The target was a DUF541 domain-containing protein from Halobacteria.

Target sequence: MEMEFAVSRDGTTLVTLHEGSDTTAKDEAQTELETTLEELAADGSITDWTVVDAEVYEPPTAPFDPYTISVSFTATVTVEADGERRAVEAGAAEIDEALEDAGVEPVSYTASPTAAAV

Starting minibinder sequence: STPMERGVARAMELLLENKNDLEIIKETRDFLEFLLEAMPSAPMDPLARKRALRDAKYFLDWARRRIAELQ

Modelled complex:
Amino acid sequence: MEMEFAVSRDGTTLVTLHEGSDTTAKDEAQTELETTLEELAADGSITDWTVVDAEVYEPPTAPFDPYTISVSFTATVTVEADGERRAVEAGAAEIDEALEDAGVEPVSYTASPTAAAV
Amino acid sequence: STPMERGVARAMELLLENKNDLEIIKETRDFLEFLLEAMPSAPMDPLARKRALRDAKYFLDWARRRIAELQ
Repeated sequence: MEMEFAVSRDGTTLVTLHEGSDTTAKDEAQTELETTLEELAADGSITDWTVVDAEVYEPPTAPFDPYTISVSFTATVTVEADGERRAVEAGAAEIDEALEDAGVEPVSYTASPTAAAV
Repeated sequence: STPMERGVARAMELLLENKNDLEIIKETRDFLEFLLEAMPSAPMDPLARKRALRDAKYFLDWARRRIAELQ
């Protein structure tokens, strides 16, 4: 018998962009990821998301060098599985695929995936 | 990468390599203006288009300011 589980992953990704200040670069990187995650939610690829924080990972050292911004986020999917272990495996794979298909890379996951029966 | 993305990258290279050459900077400005006009209707992934538009606007703004400095 299958149940529904909400499976979440926390991670960071790097966004590279040309901007003129730390503040503007962080805001734009956050907005870019928020827009991408919201599009994934709207098409049903994920159920929910949160963008937590943005930090300058690497500032420009010359006029045309980009910023690299580290953006922290959570993504959640809903899966049907016959147990928590299988839910975590399936949900983690769905999150990985959704992010990859949307061009969110690289991703560093900061904790093991979590699952909760819904 | 798409032709639009490669065009923006080429424009950046031209500005970087020729930052004191007024004629080249003006030609590159004109090219960036063309890309910005063409890109909204180009066949591109929406995220790639958004990023390319952002970069093109950044380099175009730089080119315009540099032209003013050199004239």

All structures and effects on binding described here were computed by a predictive model, and none was measured in the laboratory.

The first trial introduced L15I into helix 1 of the binder, where the leucine lay against target F64. The mutation was predicted to loosen the binder's hold, and the starting design remained the parent sequence. The variant could not be placed reliably on the target, so its contacts were unknown. Isoleucine branches closer to the backbone than leucine and may have fitted poorly beside the aromatic ring.

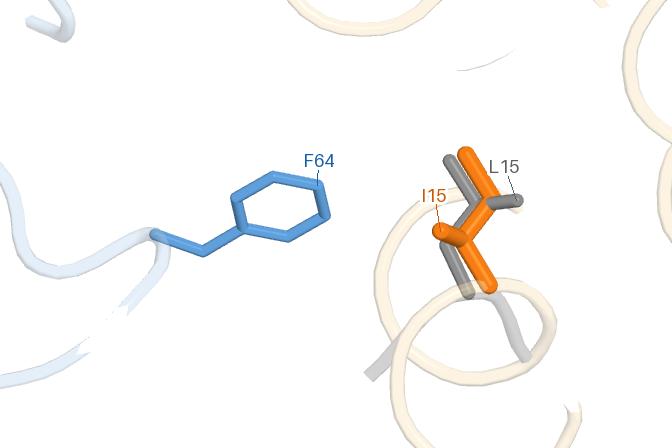
L15I beside target F64, with the old side chain in gray, the new one in orange and the target in blue. Dashes in these pictures mark polar contacts in a single prediction; only those that persist from model to model count as bonds in the text.

The second trial, K19Q, altered a binder loop residue that had no stable contact with the target. Predicted affinity rose, and the mutation entered the parent sequence. The glutamine only grazed target P63, a contact too marginal to explain the gain.

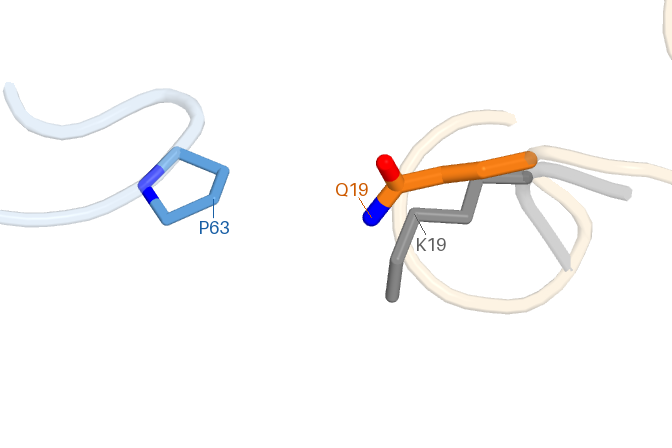
K19Q in the binder loop, shown with target P63.

In helix 3, L47D replaced a leucine that rested against target E32. This was likely a large setback for binding, and it was discarded. No dependable model of the complex emerged. A carboxylate next to E32 would be expected to repel it, and the loss of the leucine's nonpolar surface may have mattered as much.

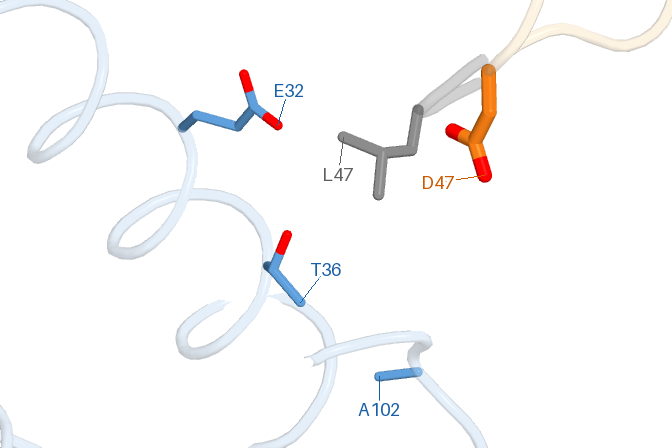
L47D with target E32, T36 and A102.

L16V shortened a helix 1 side chain in contact with target F64. The prediction was for worse binding, and the parent sequence was retained. Valine still met F64, so the contact itself had survived. Its shorter reach, or the lower helix propensity of a β-branched residue, may have been responsible.

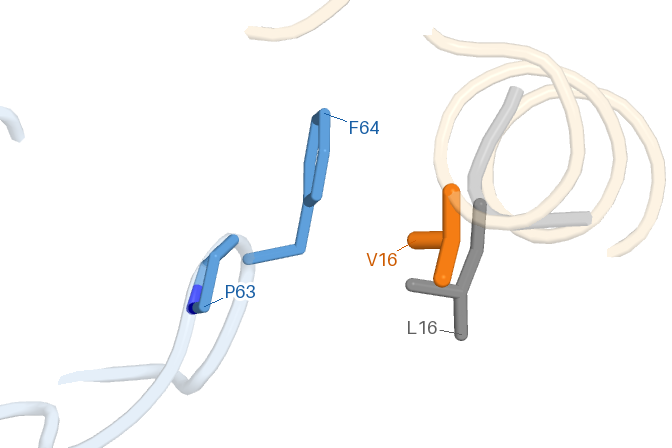
L16V with target P63 and F64.

L47N placed a neutral amide where the binder's leucine had touched target E32. Bearing this mutation, the binder was predicted to bind far less strongly than the parent sequence, and leucine was kept. The variant's placement on the target was uncertain. Because asparagine is uncharged, the result suggested that charge repulsion alone did not account for the effect of L47D.

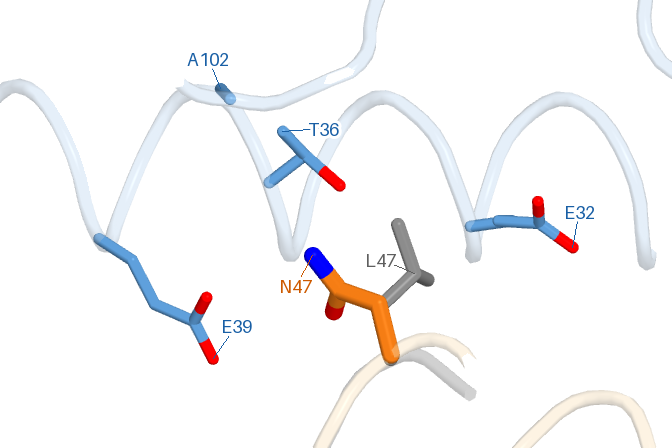
L47N with target E32, T36, E39 and A102.

L16E exchanged the helix 1 leucine beside target F64 for an acidic residue. It left the modelled hold about as it was and was not adopted. The glutamate still lay against F64, and binder Y58 gained a hydrogen bond to the backbone of target P63. The methylene groups of glutamate presumably supplied enough nonpolar surface to stand in for leucine.

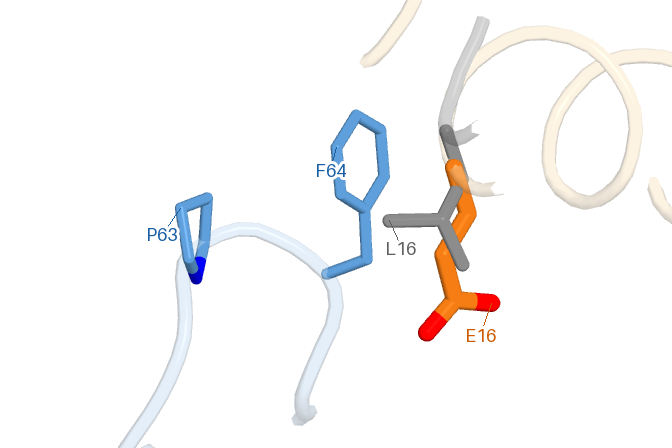
L16E with target P63 and F64.

R51E reversed the charge of a helix 3 arginine that both lay along target E32 and formed a salt bridge with it. Computed affinity fell sharply relative to the parent sequence, which was kept. The model found no reliable binding arrangement, plausibly because an attractive ion pair had been replaced by two neighboring negative charges.

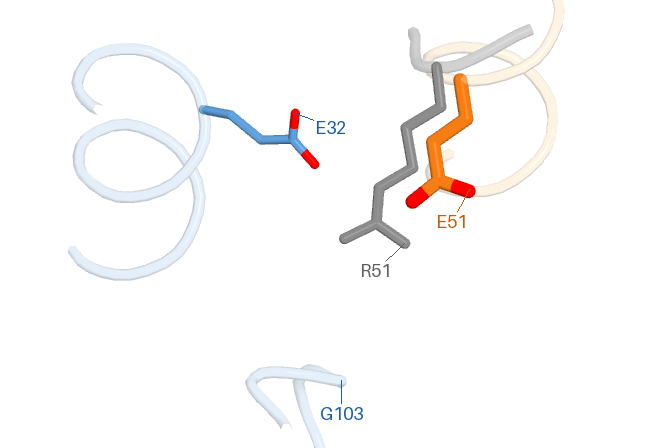
R51E with target E32 and G103.

The eighth trial, L16K, put a basic residue in place of the leucine adjoining target F64. It was predicted to be an improvement and joined K19Q in the parent sequence. Lysine preserved the F64 contact, as valine and glutamate had, so contacts alone did not explain their order. Its long, unbranched chain may have lain well along the ring, while its positive charge may have suited this acidic target.

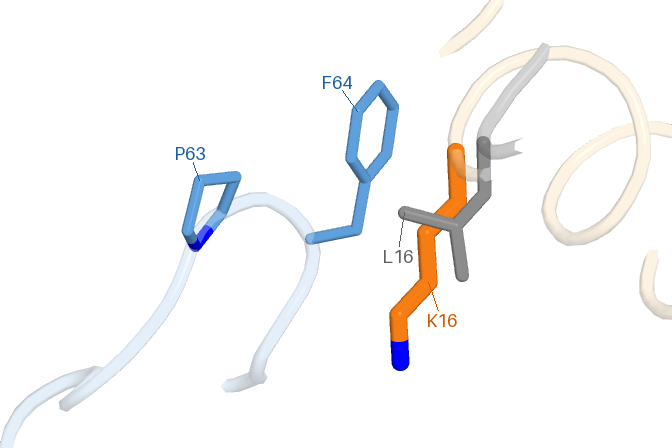
L16K with target P63 and F64.

R51K retained the positive charge of the binder arginine paired with target E32 but changed the group that carried it. The computed verdict was far worse binding, and the mutation was rejected. Lysine made no persistent contact with the target. Charge was therefore apparently insufficient, and the position probably depended on the longer reach of arginine and on its flat guanidinium group, which can engage both oxygens of a carboxylate.

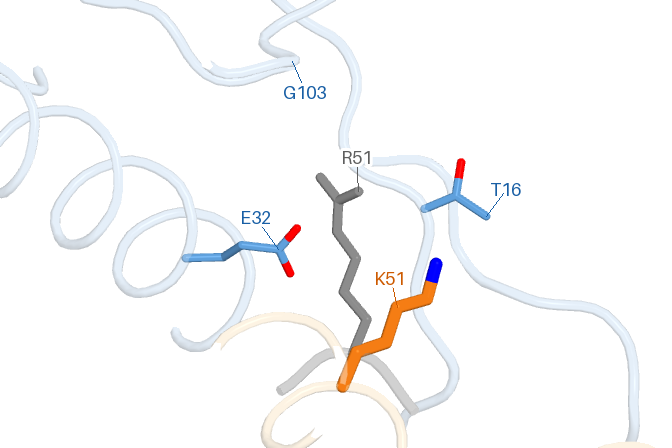
R51K with target T16, E32 and G103.

W62L removed a helix 3 indole ring that had rested on target F64. With this mutation the binder was expected to bind less strongly, so tryptophan stayed. The leucine contacted target P63 and F64, and binder Y58 acquired a hydrogen bond to the P63 backbone. These additions seemingly could not compensate for the loss of a broad aromatic surface against F64.

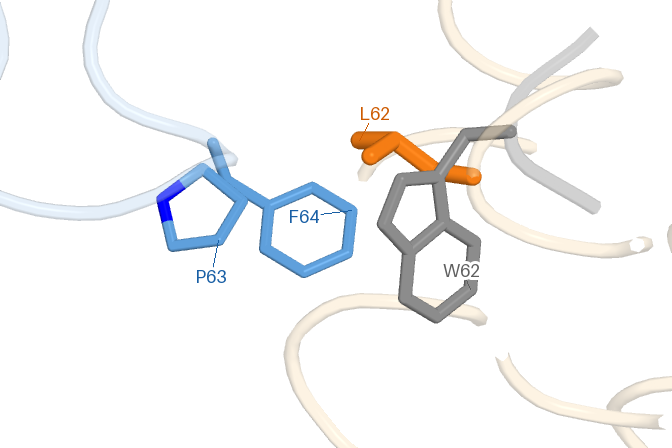
W62L with target P63 and F64.

K50R changed a helix 3 lysine that only brushed target E28, T31, E32 and T35. The mutation tightened the predicted hold and was carried forward. Arginine formed a salt bridge with E28 and settled against E32. Its additional length and hydrogen-bonding capacity probably turned a glancing approach to this acidic target helix into a stable interaction.

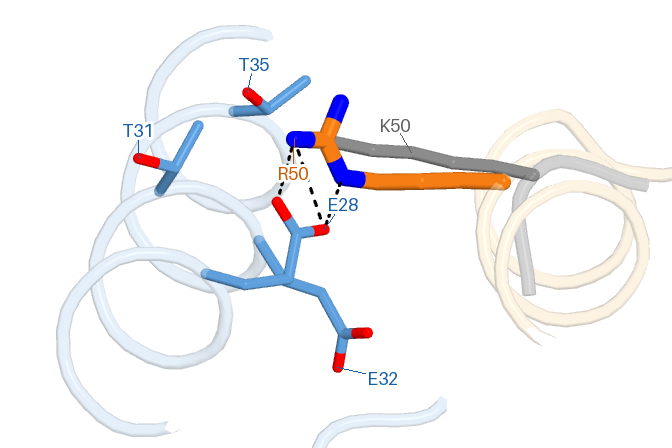
K50R with target E28, T31, E32 and T35.

M12I substituted a branched residue for a flexible helix 1 methionine that contacted target F64. Predicted affinity stayed roughly level, and the parent sequence was unchanged. Isoleucine scarcely reached F64, which suggested that close packing from position 12 contributed comparatively little.

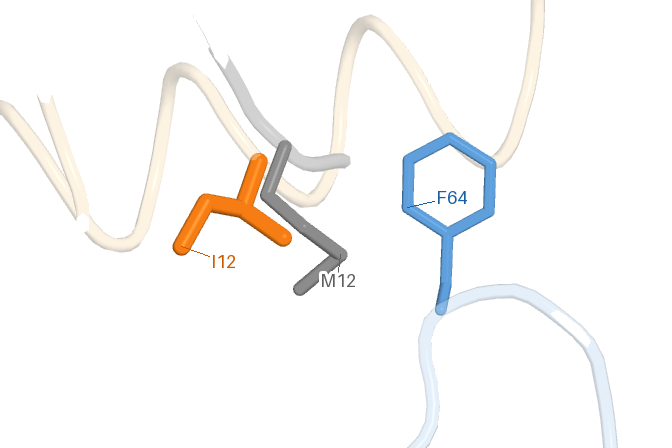
M12I with target F64.

L47F enlarged the binder leucine that, in the current parent sequence, sat against target E32 and G103. The model indicated a severe setback, and the mutation was dropped. Phenylalanine lay against target T36 and A102 instead. Binder R50 also lost its salt bridge with target E28, while gaining a contact with T35, a hydrogen bond to T36 and a salt bridge with E39. The ring may have been too bulky for the leucine's site, so hydrophobicity alone did not appear sufficient.

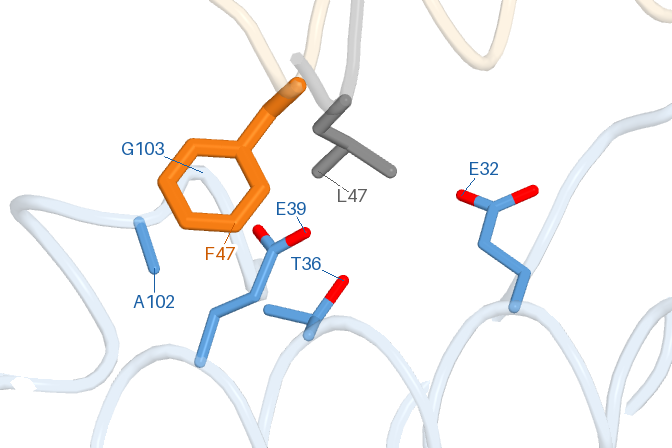
L47F with target E32, T36, E39, A102 and G103.

L47N was then tested again, in a parent sequence that now included L16K and K50R, replacing the leucine beside target E32 and G103. The prediction was once more for much worse binding, and leucine was retained. This time the asparagine formed hydrogen bonds with target T36 and E39, while binder D55 lost its hydrogen bond to target H18. Polar contacts appeared to be a poor substitute for the fit of leucine.

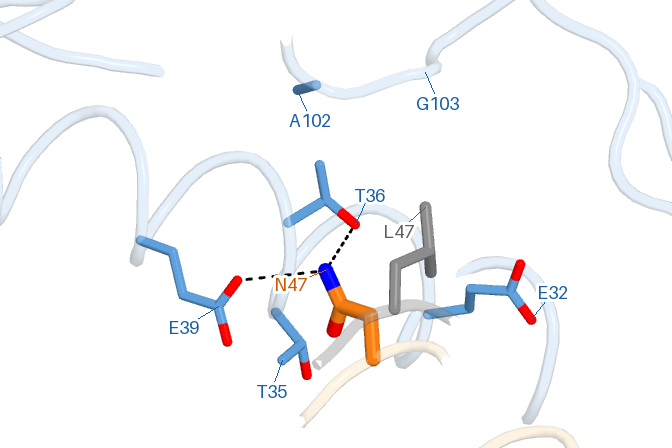
L47N with target E32, T35, T36, E39, A102 and G103.

L15V trimmed a helix 1 leucine that bordered target F64. Carrying this mutation, the binder was predicted to bind less strongly, and it was not pursued. Valine made only slight contact with F64, and binder M12 no longer packed against that ring. Together with L15I, this implied that β-branched residues supported the packing around F64 less well than leucine did.

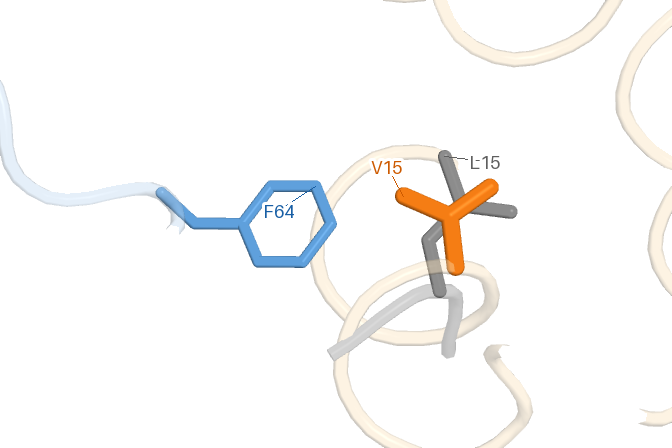
L15V with target F64.

D55I placed a nonpolar residue in helix 3 where aspartate had formed a hydrogen bond with target H18. It left the modelled hold much looser than that of the parent sequence and was discarded. No trustworthy complex was obtained. Isoleucine cannot hydrogen bond through its side chain, and its branched bulk may also have crowded the histidine, but the trial did not distinguish these effects.

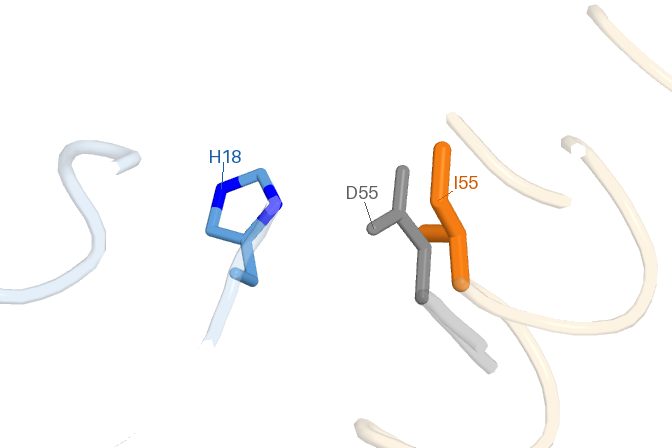
D55I with target H18.

F59R replaced a helix 3 phenylalanine that touched both H18 and F64 of the target. Expected affinity fell steeply, and the parent sequence stood. The binder's position on the target could not be determined with confidence. A flexible, charged side chain was probably unable to reproduce the packing of a phenyl ring against two aromatic target residues.

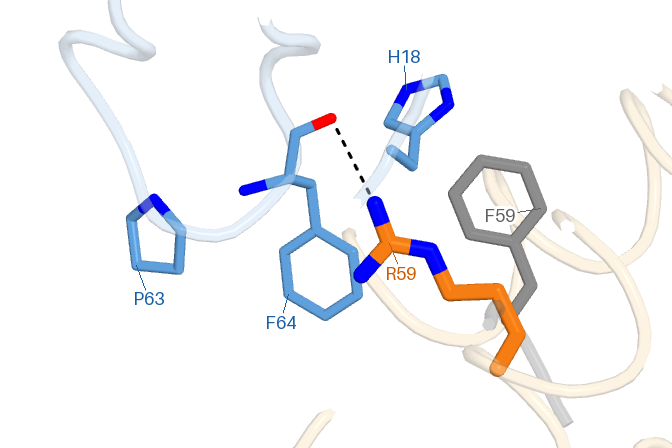
F59R with target H18, P63 and F64.

D45I/L53T combined a mutation in a binder loop with one in helix 3, at positions where neither original residue consistently touched the target. The pair was likely an improvement in binding, according to the model, and both were adopted. Binder I45 lay against target A102, whereas T53 still made no lasting contact. Binder L47 gained a contact with target V104, and binder R50 met target T35 and formed a hydrogen bond with T36. The salt bridge from R50 to target E28 and the hydrogen bond from D55 to target H18 were lost. An extended nonpolar patch around I45 and L47 offered a plausible explanation, but neither mutation was tested alone and neither could be credited individually.

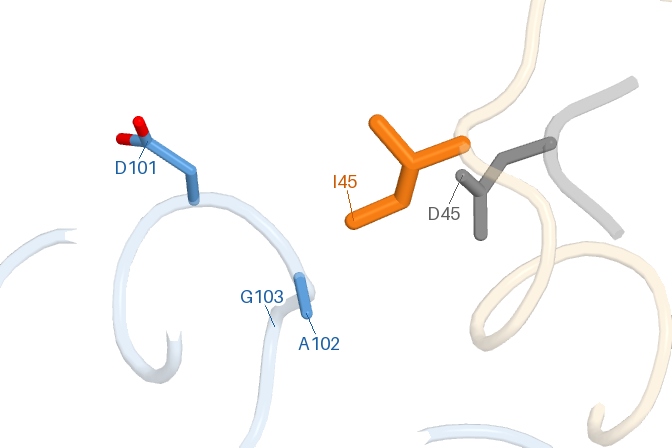
D45I, from the D45I/L53T pair, with target D101, A102 and G103.

The best design overall thus carried L16K/K19Q/D45I/K50R/L53T. It was predicted to bind far better than the starting design, and its interface was modelled with confidence.

Final binder sequence: STPMERGVARAMELLKENQNDLEIIKETRDFLEFLLEAMPSAPMIPLARRRATRDAKYFLDWARRRIAELQ

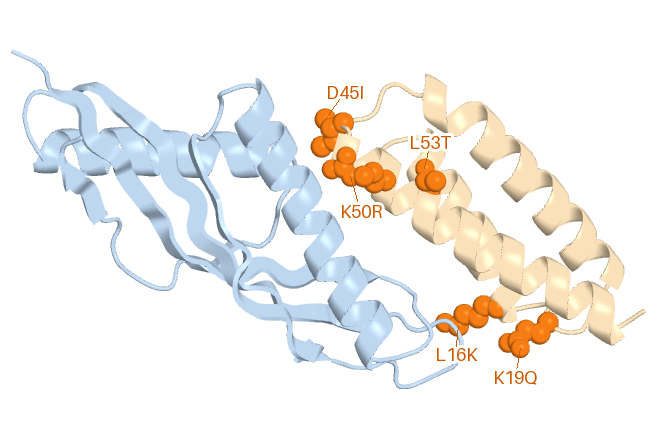
The final complex, with the target in pale blue, the binder in pale orange and the side chains that differ from the start as orange spheres.

Taken together, the predictions favored a binder that surrounded target F64 in its loop. In the final design, binder M12, L15, K16, Q19, F59 and W62 all contacted this ring. Leucine was preferred at position 15, aromatic residues at 59 and 62, lysine at 16 and glutamine over lysine at 19, while position 12 tolerated isoleucine. Nearby, binder Y58 lay against target H18 and E19, and F59 also met H18. Aspartate was strongly preferred to isoleucine at binder position 55, although its hydrogen bond was absent from the final model.

Along the acidic target helix, the predictions favored arginine over lysine at binder positions 50 and 51. R51 formed a salt bridge with target E32, as did R54, which was never varied, and R50 finally engaged target T35, T36 and E39. Binder position 47 was best served by leucine, fitted against target E32, G103 and V104, with I45 alongside on A102. The changes to avoid were small polar or bulky aromatic residues at 47, replacement of R51 even by lysine, β-branched residues at 15, 16 or 55, and removal of the aromatic rings at 59 and 62.